Side-chain changes in a nanobody against a response regulator domain

The target was a response regulatory domain-containing protein from Nitrososphaerota, and the sequence used here may be just one domain of it.

Target sequence: MGKTVLVVEDDLDLIGIYREILELYDFDVKTAVNGKEGVEKFIECKPSLVIMDGDMPILDGYQAFKQIKETDKDANVVIVTGFSEFEPKNVEAIKQGLIKVISKPLGVDELIALAKKYSEISV

The binder was a nanobody (VHH) of 116 residues, with this starting sequence: QLQLVESGGGLVQAGGSMRLSCAASGSTFTNFAGWHRQAPGKQRELVAAIHGDGTRYDDSVKGRFTISRDNTKNTVYLQMNSLKVEDTAVYYCARLRLDSTYYYYWGQGTQVTVSS

Folding the sequences together gives this model.
């Protein structure tokens, strides 16, 4: 019973930290460094949760979210951004099925809670 | 300023035990901490991590190493039992700090040498 979390983030040091935190709680972690790779990895591994940086090169997190939803309407995607969750772009993403927008920084406890909630880990 | 003070390394015979300590001054660290090690010619690798009540170990040290924490001393420990020559490395304490983003704050490293 795989509990796979996909982290899409262009900062390699931050990706490493996310991986270490999630692996502490026995999640299987897949990573992508831009939105295009994020969509490809989503299709490949069908993660239970996607943690998506909203501002990335090549394909930004909002465009990647839309493509992921076109592939799987039930995909669980969270966007982490330096902007307010009340920005029009973020409000629109929520209407289109984004689970949540989180203003940076994403705390350790919240990251784990999201992963547990959407990965259906037995407690 | 923030400082990590590592102690406890040295030379030990295979099969022996050793305890590493990492004391932090200051209160801005998260409760996520770990020990990493770097053997000669190898990349630094995670050995053990602790957050809240959760712990995780590299497969090569499971059952032999124990990470623990004393919050009253702001200190993280690594108890290493049944040491093997393959455990020879410089061990680094890592404490996770969160300001505008995450970053690790590292100790200077302590040498652990396991002789046959």
């Amino acid at each position: 019973m795989g509990k796979t979390v996909l982290v899409v983030e262009d900062d390699l040091d931050l990706i490493g930290i996310y991986r270490e935190i999630l692996e502490l709680y026995d999640f299987d972690v897949k990573t992508a460094v831009n939105g295009k790779e994020g969509v490809e990895k989503f299709i490949e591994c069908k993660p239970s949760l996607v943690i998506m940086d909203g501002d990335m090169p090549i394909l930004d997190g909002y465009q990647a979210f839309k493509q992921i939803k076109e592939t799987d309407k039930d995909a669980n995607v969270v966007i982490v951004t330096g902007f307010s969750e009340f920005e029009p772009k973020n409000v629109e993403a929520i209407k289109q099925g984004l689970i949540k927008v989180i203003s940076k920084p994403l705390g350790v406890d919240e990251l784990i809670a999201l992963a547990k909630k959407y990965s259906e880990i037995s407690v | 300023q923030l400082q990590l003070v590592e102690s406890g390394g040295g030379l030990v015979q295979a099969g022996g035990s050793m305890r590493l300590s990492c004391a932090a001054s200051g209160s801005t660290f998260t409760n996520f901490a770990g020990w990493h090690r770097q053997a000669p010619g190898k990349q630094r690798e995670l050995v053990a991590a602790i957050h809240g009540d959760g712990t995780r170990y590299d497969d090569s040290v499971k059952g032999r190493f124990t990470i623990s924490r004393d919050n009253t001393k702001n200190t993280v420990y690594l108890q290493m039992n049944s040491l093997k020559v393959e455990d020879t490395a410089v061990y680094y304490c890592a404490r996770l700090r969160l300001d505008s983003t995450y970053y690790y704050y590292w100790g200077q490293g302590t040498q652990v040498t396991v002789s046959s």

The site on the target took in a helical stretch from L14 to Y25, the adjoining D26, a loop from K104 to G107 and another helical stretch from V108 to I112. Residues are numbered sequentially along each chain, without an antibody numbering scheme. All structures and binding outcomes were computed, and none was measured in an experiment.

Each variant was made from the best design so far, called the baseline. At first this was the starting design, which had no reliable pose on the target.

The first variant combined H51M in CDR2 with Y104I in CDR3, and the computed result was negative for binding. Neither it nor the starting design could be placed with confidence, so there were no contacts to explain the difference.

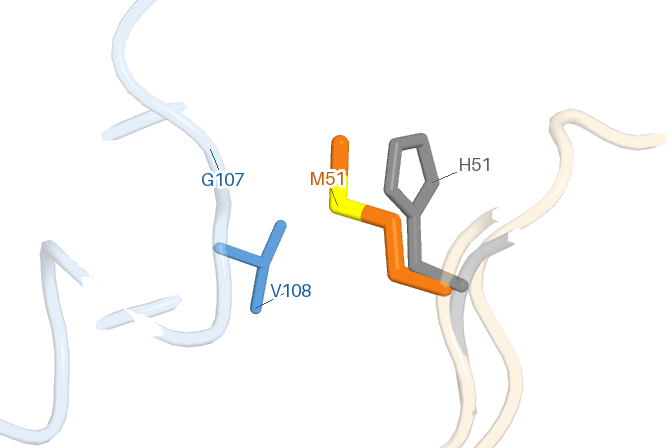
H51M near target G107 and V108, with the old binder laid onto the new pose, the old side chain gray, the new one orange and target residues blue. Throughout, dashed lines are the polar contacts of just the one model drawn; a bond that most other predictions lack is treated as absent in the text.

Under L98V and Y103F, both in CDR3, predicted affinity moved sharply upward. The binder now had a credible pose, with V98 resting on target P105 and F103 just brushing target I17. A shorter side chain at 98 or the loss of a hydroxyl at 103 may have helped the loop settle, but the effects could not be separated. Both changes entered the baseline.

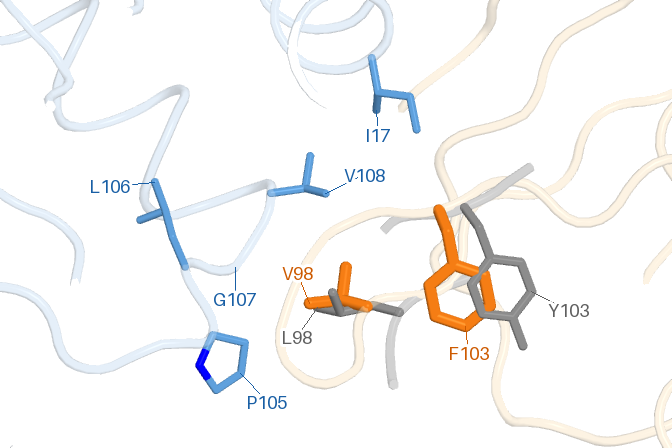
L98V and Y103F with target I17 and P105 through V108.

The binder with G54V in CDR2 and Y102W in CDR3 was a stronger predicted hit than the baseline. Glycine had hardly reached target L24, whereas valine packed against L24 and Y25. Tryptophan kept the hydrogen bond to the target's L106 backbone and stayed among I17, Y18, I21 and L111, but gave up L14 and V108. Binder H51 also lost a backbone hydrogen bond to target Y25. The added packing at 54 plausibly outweighed these losses, and both changes were carried forward.

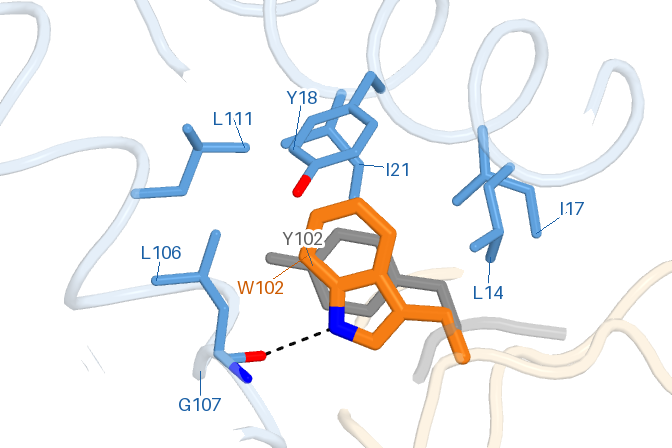
Y102W among target L14, I17, Y18, I21, L106 and L111.

The CDR2 changes T55A and R56V seemed to hurt modelled binding badly, and no reliable pose remained. T55 had only grazed target L24, but R56 had packed against target E23 and L24, hydrogen-bonded to the E23 backbone and formed a salt bridge with D26. Valine has neither the reach nor the charge for that, making the arginine the likelier loss.

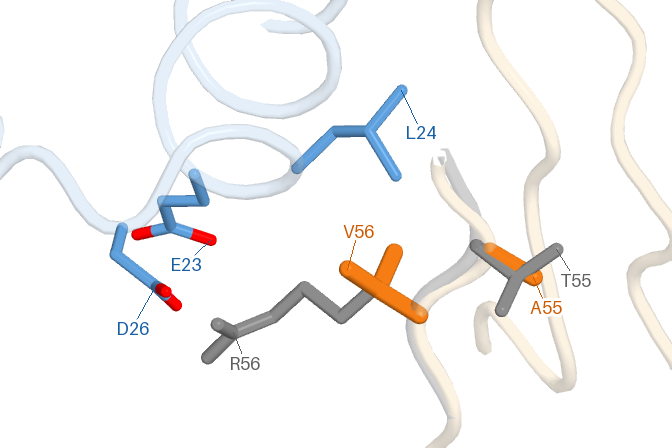
R56V and T55A near target E23, L24 and D26, with the variant laid onto the earlier design's pose.

The binder was next changed by H51M and W102L, and what followed was impaired predicted binding. Methionine touched target V108 and I112 but could not replace histidine's hydrogen bonds to Y25 and D109. Leucine at 102 kept target I17 and Y18 and picked up V108, while losing I21, L106, L111 and the backbone hydrogen bond. Either set of losses could have accounted for the drop.

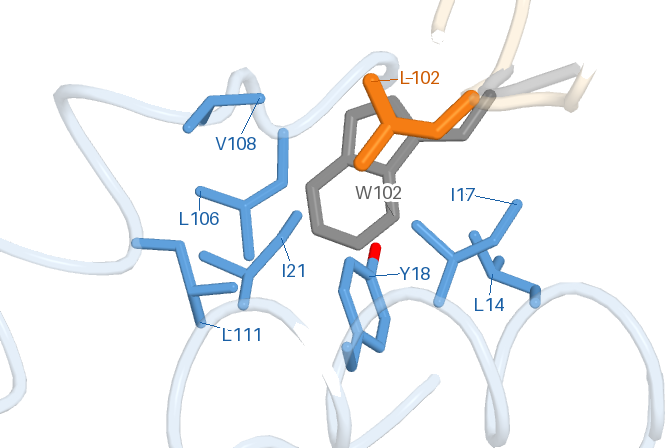
W102L among target I17, Y18, I21, L106, V108 and L111.

Computed against the baseline, S100L with Y104F in CDR3 was negative for binding. Leucine, like serine, only skimmed target K104 and P105. Phenylalanine still lay against target I17 and E20 but had no hydroxyl to hydrogen-bond with E20, and binder H51 lost its bond to target D109. This suggested that the tyrosine's hydroxyl mattered along with its ring.

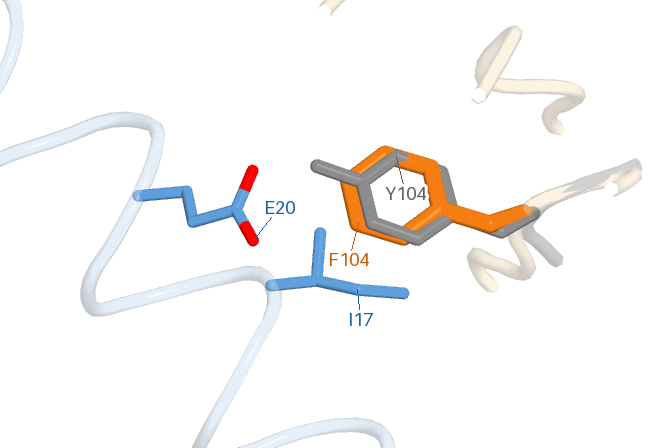
Y104F beside target I17 and E20.

Under V54T and R56K, predicted affinity moved downward. Threonine kept valine's packing, and both it and the binder's H51 backbone gained hydrogen bonds to target Y25. Lysine stayed against target E23 and L24 but made neither the backbone hydrogen bond nor the D26 salt bridge, and framework H36 lost its bond to target E20. Positive charge alone was apparently no substitute for arginine's broad guanidinium group.

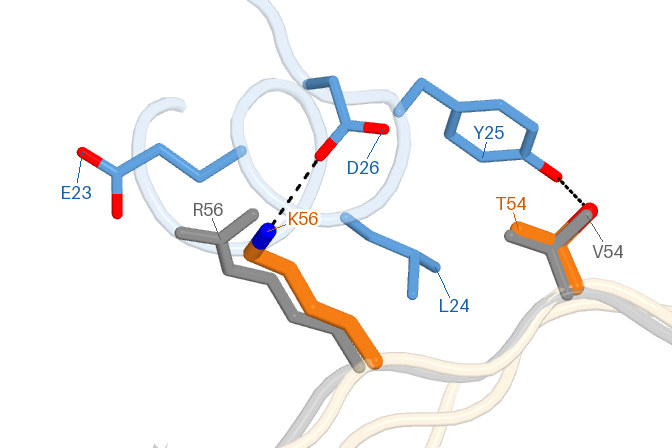
R56K and V54T with target E23, L24, Y25 and D26.

The binder with L96F and Y104N, both in CDR3, was a far weaker predicted hit and could not be placed reliably. L96 and Y104 had both leaned on target I17, with the tyrosine also bonding to E20. Phenylalanine may have crowded that spot, while asparagine was probably too short to do the tyrosine's job.

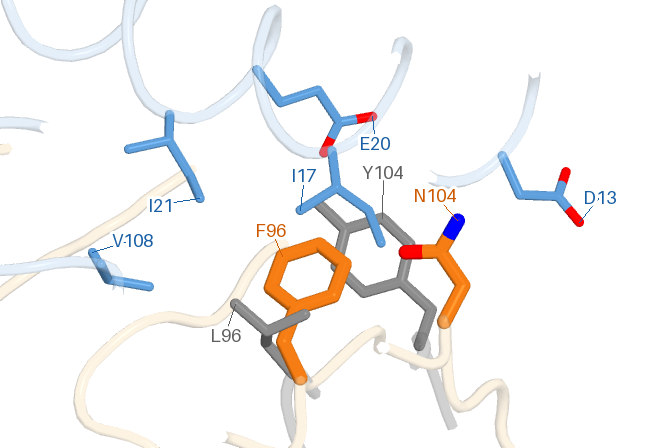
L96F and Y104N near target D13, I17, E20, I21 and V108.

H51E with W102F seemed to do serious harm to computed binding, leaving the pose uncertain. Glutamate put a negative charge where histidine had bonded to target D109, so repulsion was a reasonable suspect. Phenylalanine also offered the target's hydrophobic pocket a smaller ring with no polar group, though its share of the damage was unknown.

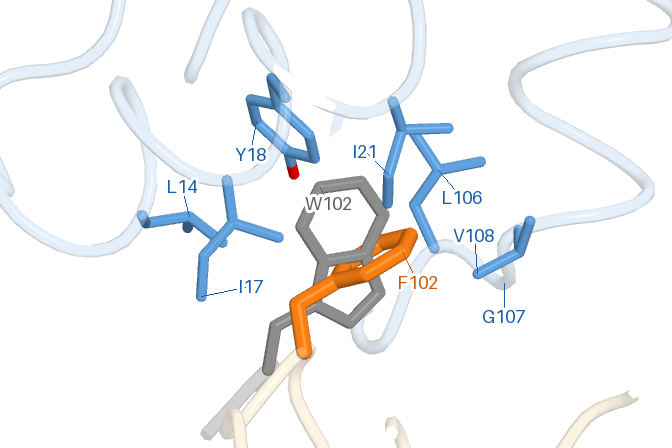
W102F with target L14, I17, Y18, I21 and L106 through V108.

Changing CDR3 by T101R and Y104S led to a predicted impairment. Threonine had only lightly touched target L14 and P105, while arginine packed against L14 and formed a salt bridge with D11. Serine kept contact with target I17 but lost both the packing and the hydrogen bond at E20. The new salt bridge seemingly did not make up for that.

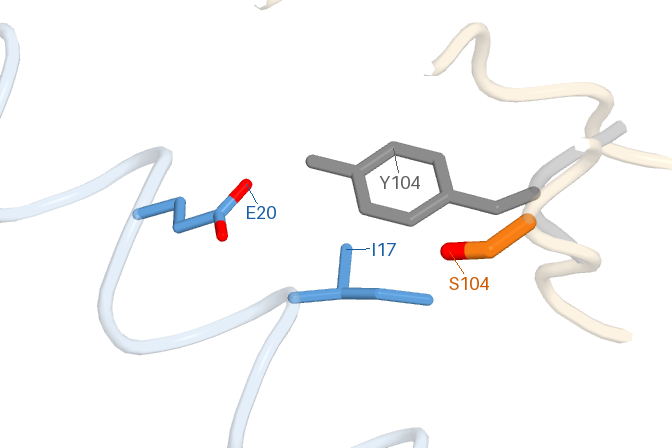
Y104S beside target I17 and E20.

The computed result for F32R in CDR1 with L96D in CDR3 was strongly negative for binding. F32 had covered target E20, I21 and L24, and L96 had sat on target I17. With both charged, no dependable pose emerged, probably because burying charges against a largely nonpolar helix face is costly.

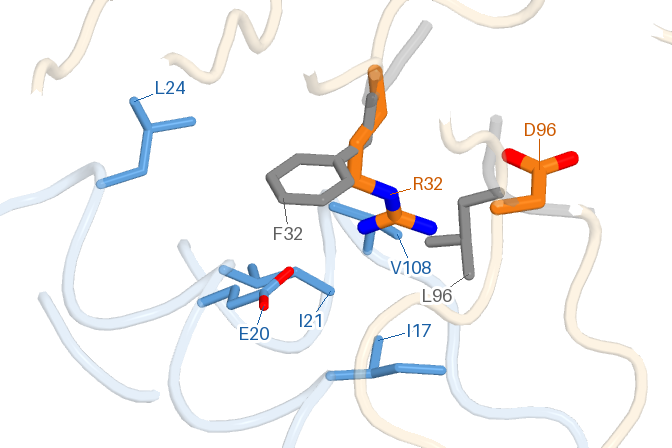
F32R and L96D near target I17, E20, I21 and L24, with the variant laid onto the earlier design's pose.

Under R56Q and T101N, modelled affinity fell. Asparagine made firmer contact with target L14 than threonine had. Glutamine, however, held on to target L24 alone, losing E23 and the salt bridge to D26. Being neutral and shorter, it appeared to be another poor stand-in for arginine.

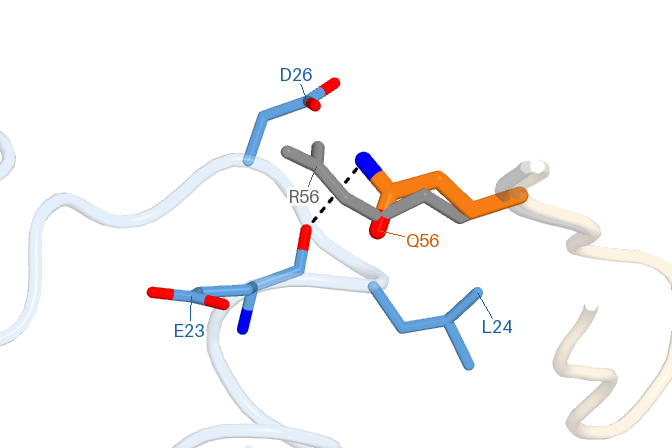
R56Q beside target E23, L24 and D26.

With F32V and Y104L, the binder was a weaker predicted hit than the baseline. Valine touched target V108 in place of E20, I21 and L24, and leucine kept target I17 but let go of E20. The bond from binder H51 to target D109 also disappeared. Smaller aliphatic side chains seemed unable to cover the helix as the rings had.

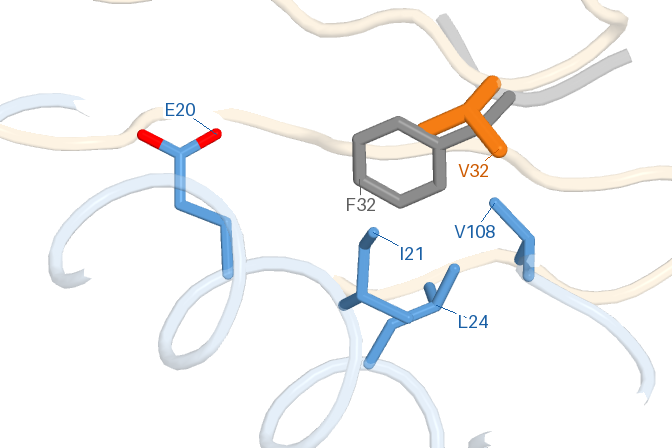
F32V with target E20, I21, L24 and V108.

The S100R and W102Y changes seemed to help predicted binding. Tyrosine kept all of tryptophan's contacts, reached target L14 and added a hydrogen bond to the G107 backbone, while binder T101 also settled against L14. Arginine at 100 still only skimmed target K104 and P105, although its charge may have suited a target that is acidic overall. The contacts pointed toward the tyrosine, but neither change was tested alone. Both went into the baseline.

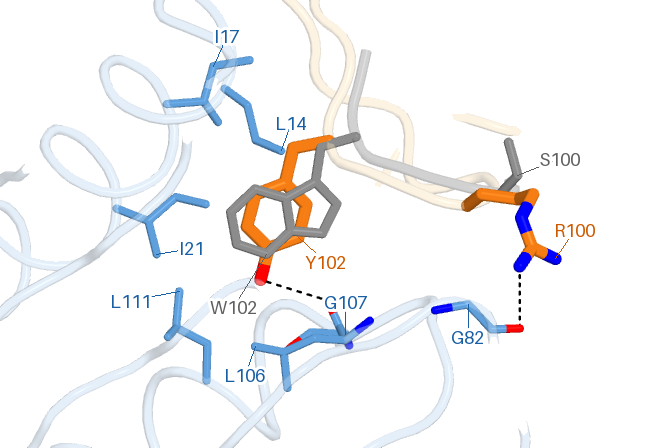
W102Y and S100R with target L14, I17, I21, G82, L106, G107 and L111.

The binder was then changed by I50V and V54W in CDR2, and a large predicted impairment followed. Position 50 remained at the fringe of target L24, and tryptophan lay against L24 and Y25 just as valine had. Its bulk may have been awkward there, but the contacts did not explain so large a drop.

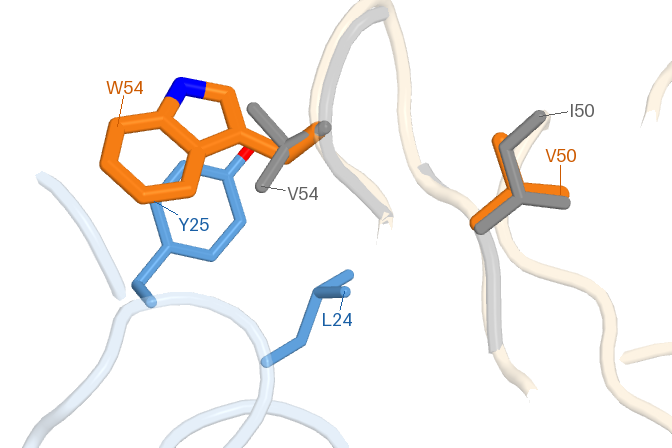
V54W and I50V beside target L24 and Y25.

Compared with the baseline, I50L with R100D was computed to be negative for binding. Leucine grazed target L24 much as isoleucine had. Aspartate lost a faint contact with target K104, and binder Y102 lost its hydrogen bond to the target's G107 backbone. The effect may have been indirect, through loop position or through added negative charge near an acidic protein.

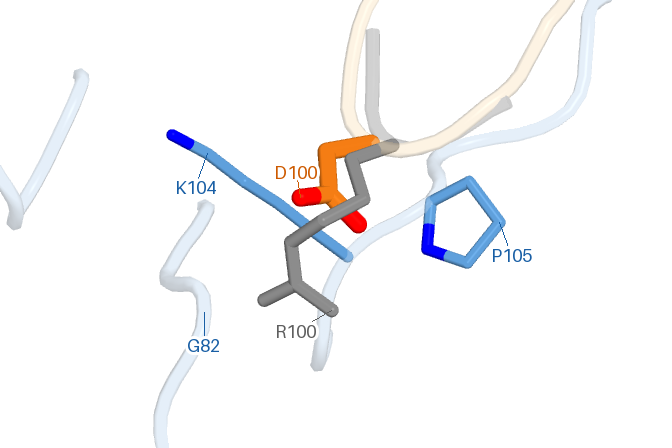
R100D near target G82, K104 and P105.

Under H51Y and R56S, expected affinity dropped steeply, and the binder no longer had a trustworthy pose. Histidine had fitted against target Y25 and V108, hydrogen-bonding to Y25, and tyrosine may have been too large for that space. Serine was presumably too short to reach target E23 and D26 as arginine had.

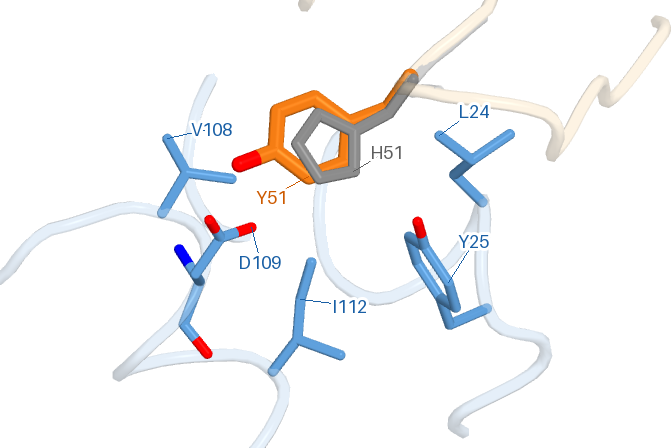
H51Y near target Y25, V108, D109 and I112, with the variant laid onto the earlier design's pose.

The binder carrying R56G and Y104N was a much weaker hit in the prediction and could not be confidently positioned. Glycine removed the side chain that had engaged target E23, L24 and D26, and asparagine replaced the ring on target I17 and E20. Weakening both holds on the same helix was probably more than the interface could absorb.

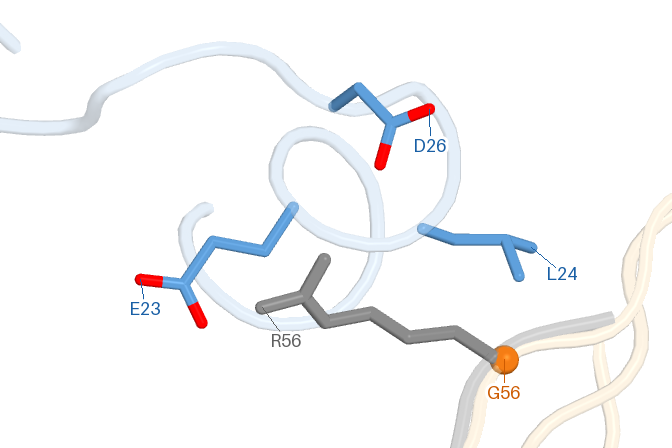
R56G near target E23, L24 and D26, with the variant laid onto the earlier design's pose.

H51M with V54R seemed to hurt modelled binding. Arginine kept the packing on target L24 and Y25, adding a hydrogen bond to the L24 backbone and a salt bridge with D26. Methionine retained target V108 but lost both packing and hydrogen bonding with Y25. That loss may have outweighed the gains, or another arginine may have sat poorly so near binder R56.

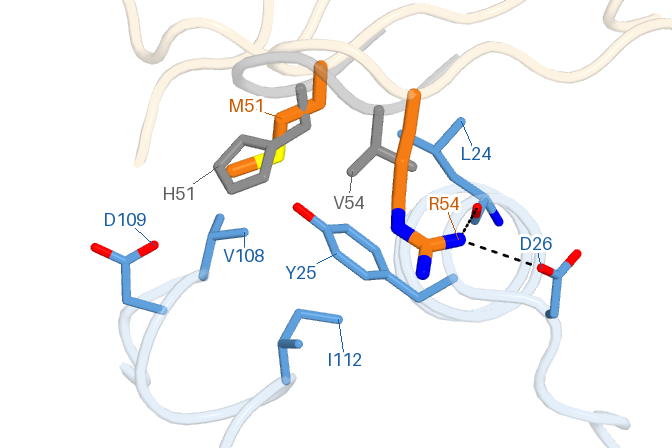
H51M and V54R with target L24, Y25, D26, V108, D109 and I112.

The best design overall was the baseline reached with S100R and W102Y. It differed from the start by G54V, L98V, S100R and Y103F, with position 102 back at its original tyrosine. Its predicted binding was far better than the start's, and its interface was modelled with moderate confidence.

Final sequence: QLQLVESGGGLVQAGGSMRLSCAASGSTFTNFAGWHRQAPGKQRELVAAIHGDVTRYDDSVKGRFTISRDNTKNTVYLQMNSLKVEDTAVYYCARLRVDRTYFYYWGQGTQVTVSS

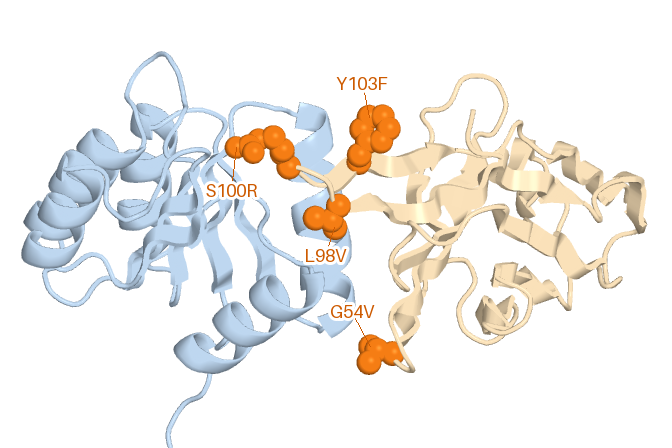
The whole final complex, with the target pale blue, the binder pale orange and side chains that differ from the start as orange spheres.

Taken together, the predictions favored a binder that covered the target's nonpolar surface and made polar contacts around it. Because changes came in pairs, the preferences at single positions remain inferences. At the center, binder Y102 filled the pocket formed by target L14, I17, Y18, I21, L106 and L111 and bonded to the backbone of L106 and G107. Along the helix, the favored binder residues were an aromatic F32 over target I21 and L24, a nonpolar L96 on target I17, and Y104 with both its ring and its hydroxyl on target E20. Framework H36 and L46 also met that glutamate.

In CDR2, the predictions favored histidine at 51 for target Y25, a compact valine at 54 for target L24 and Y25, and arginine at 56 for target E23 and D26. In CDR3, V98 against target P105, together with F103, accompanied the large gain. The changes to avoid were replacing binder H51, R56 or Y104, shrinking the rings at 32 or 102, putting charge at 32 or 96, and adding bulk at 54. New salt bridges at the edge did not rescue predicted binding in variants that gave up these contacts.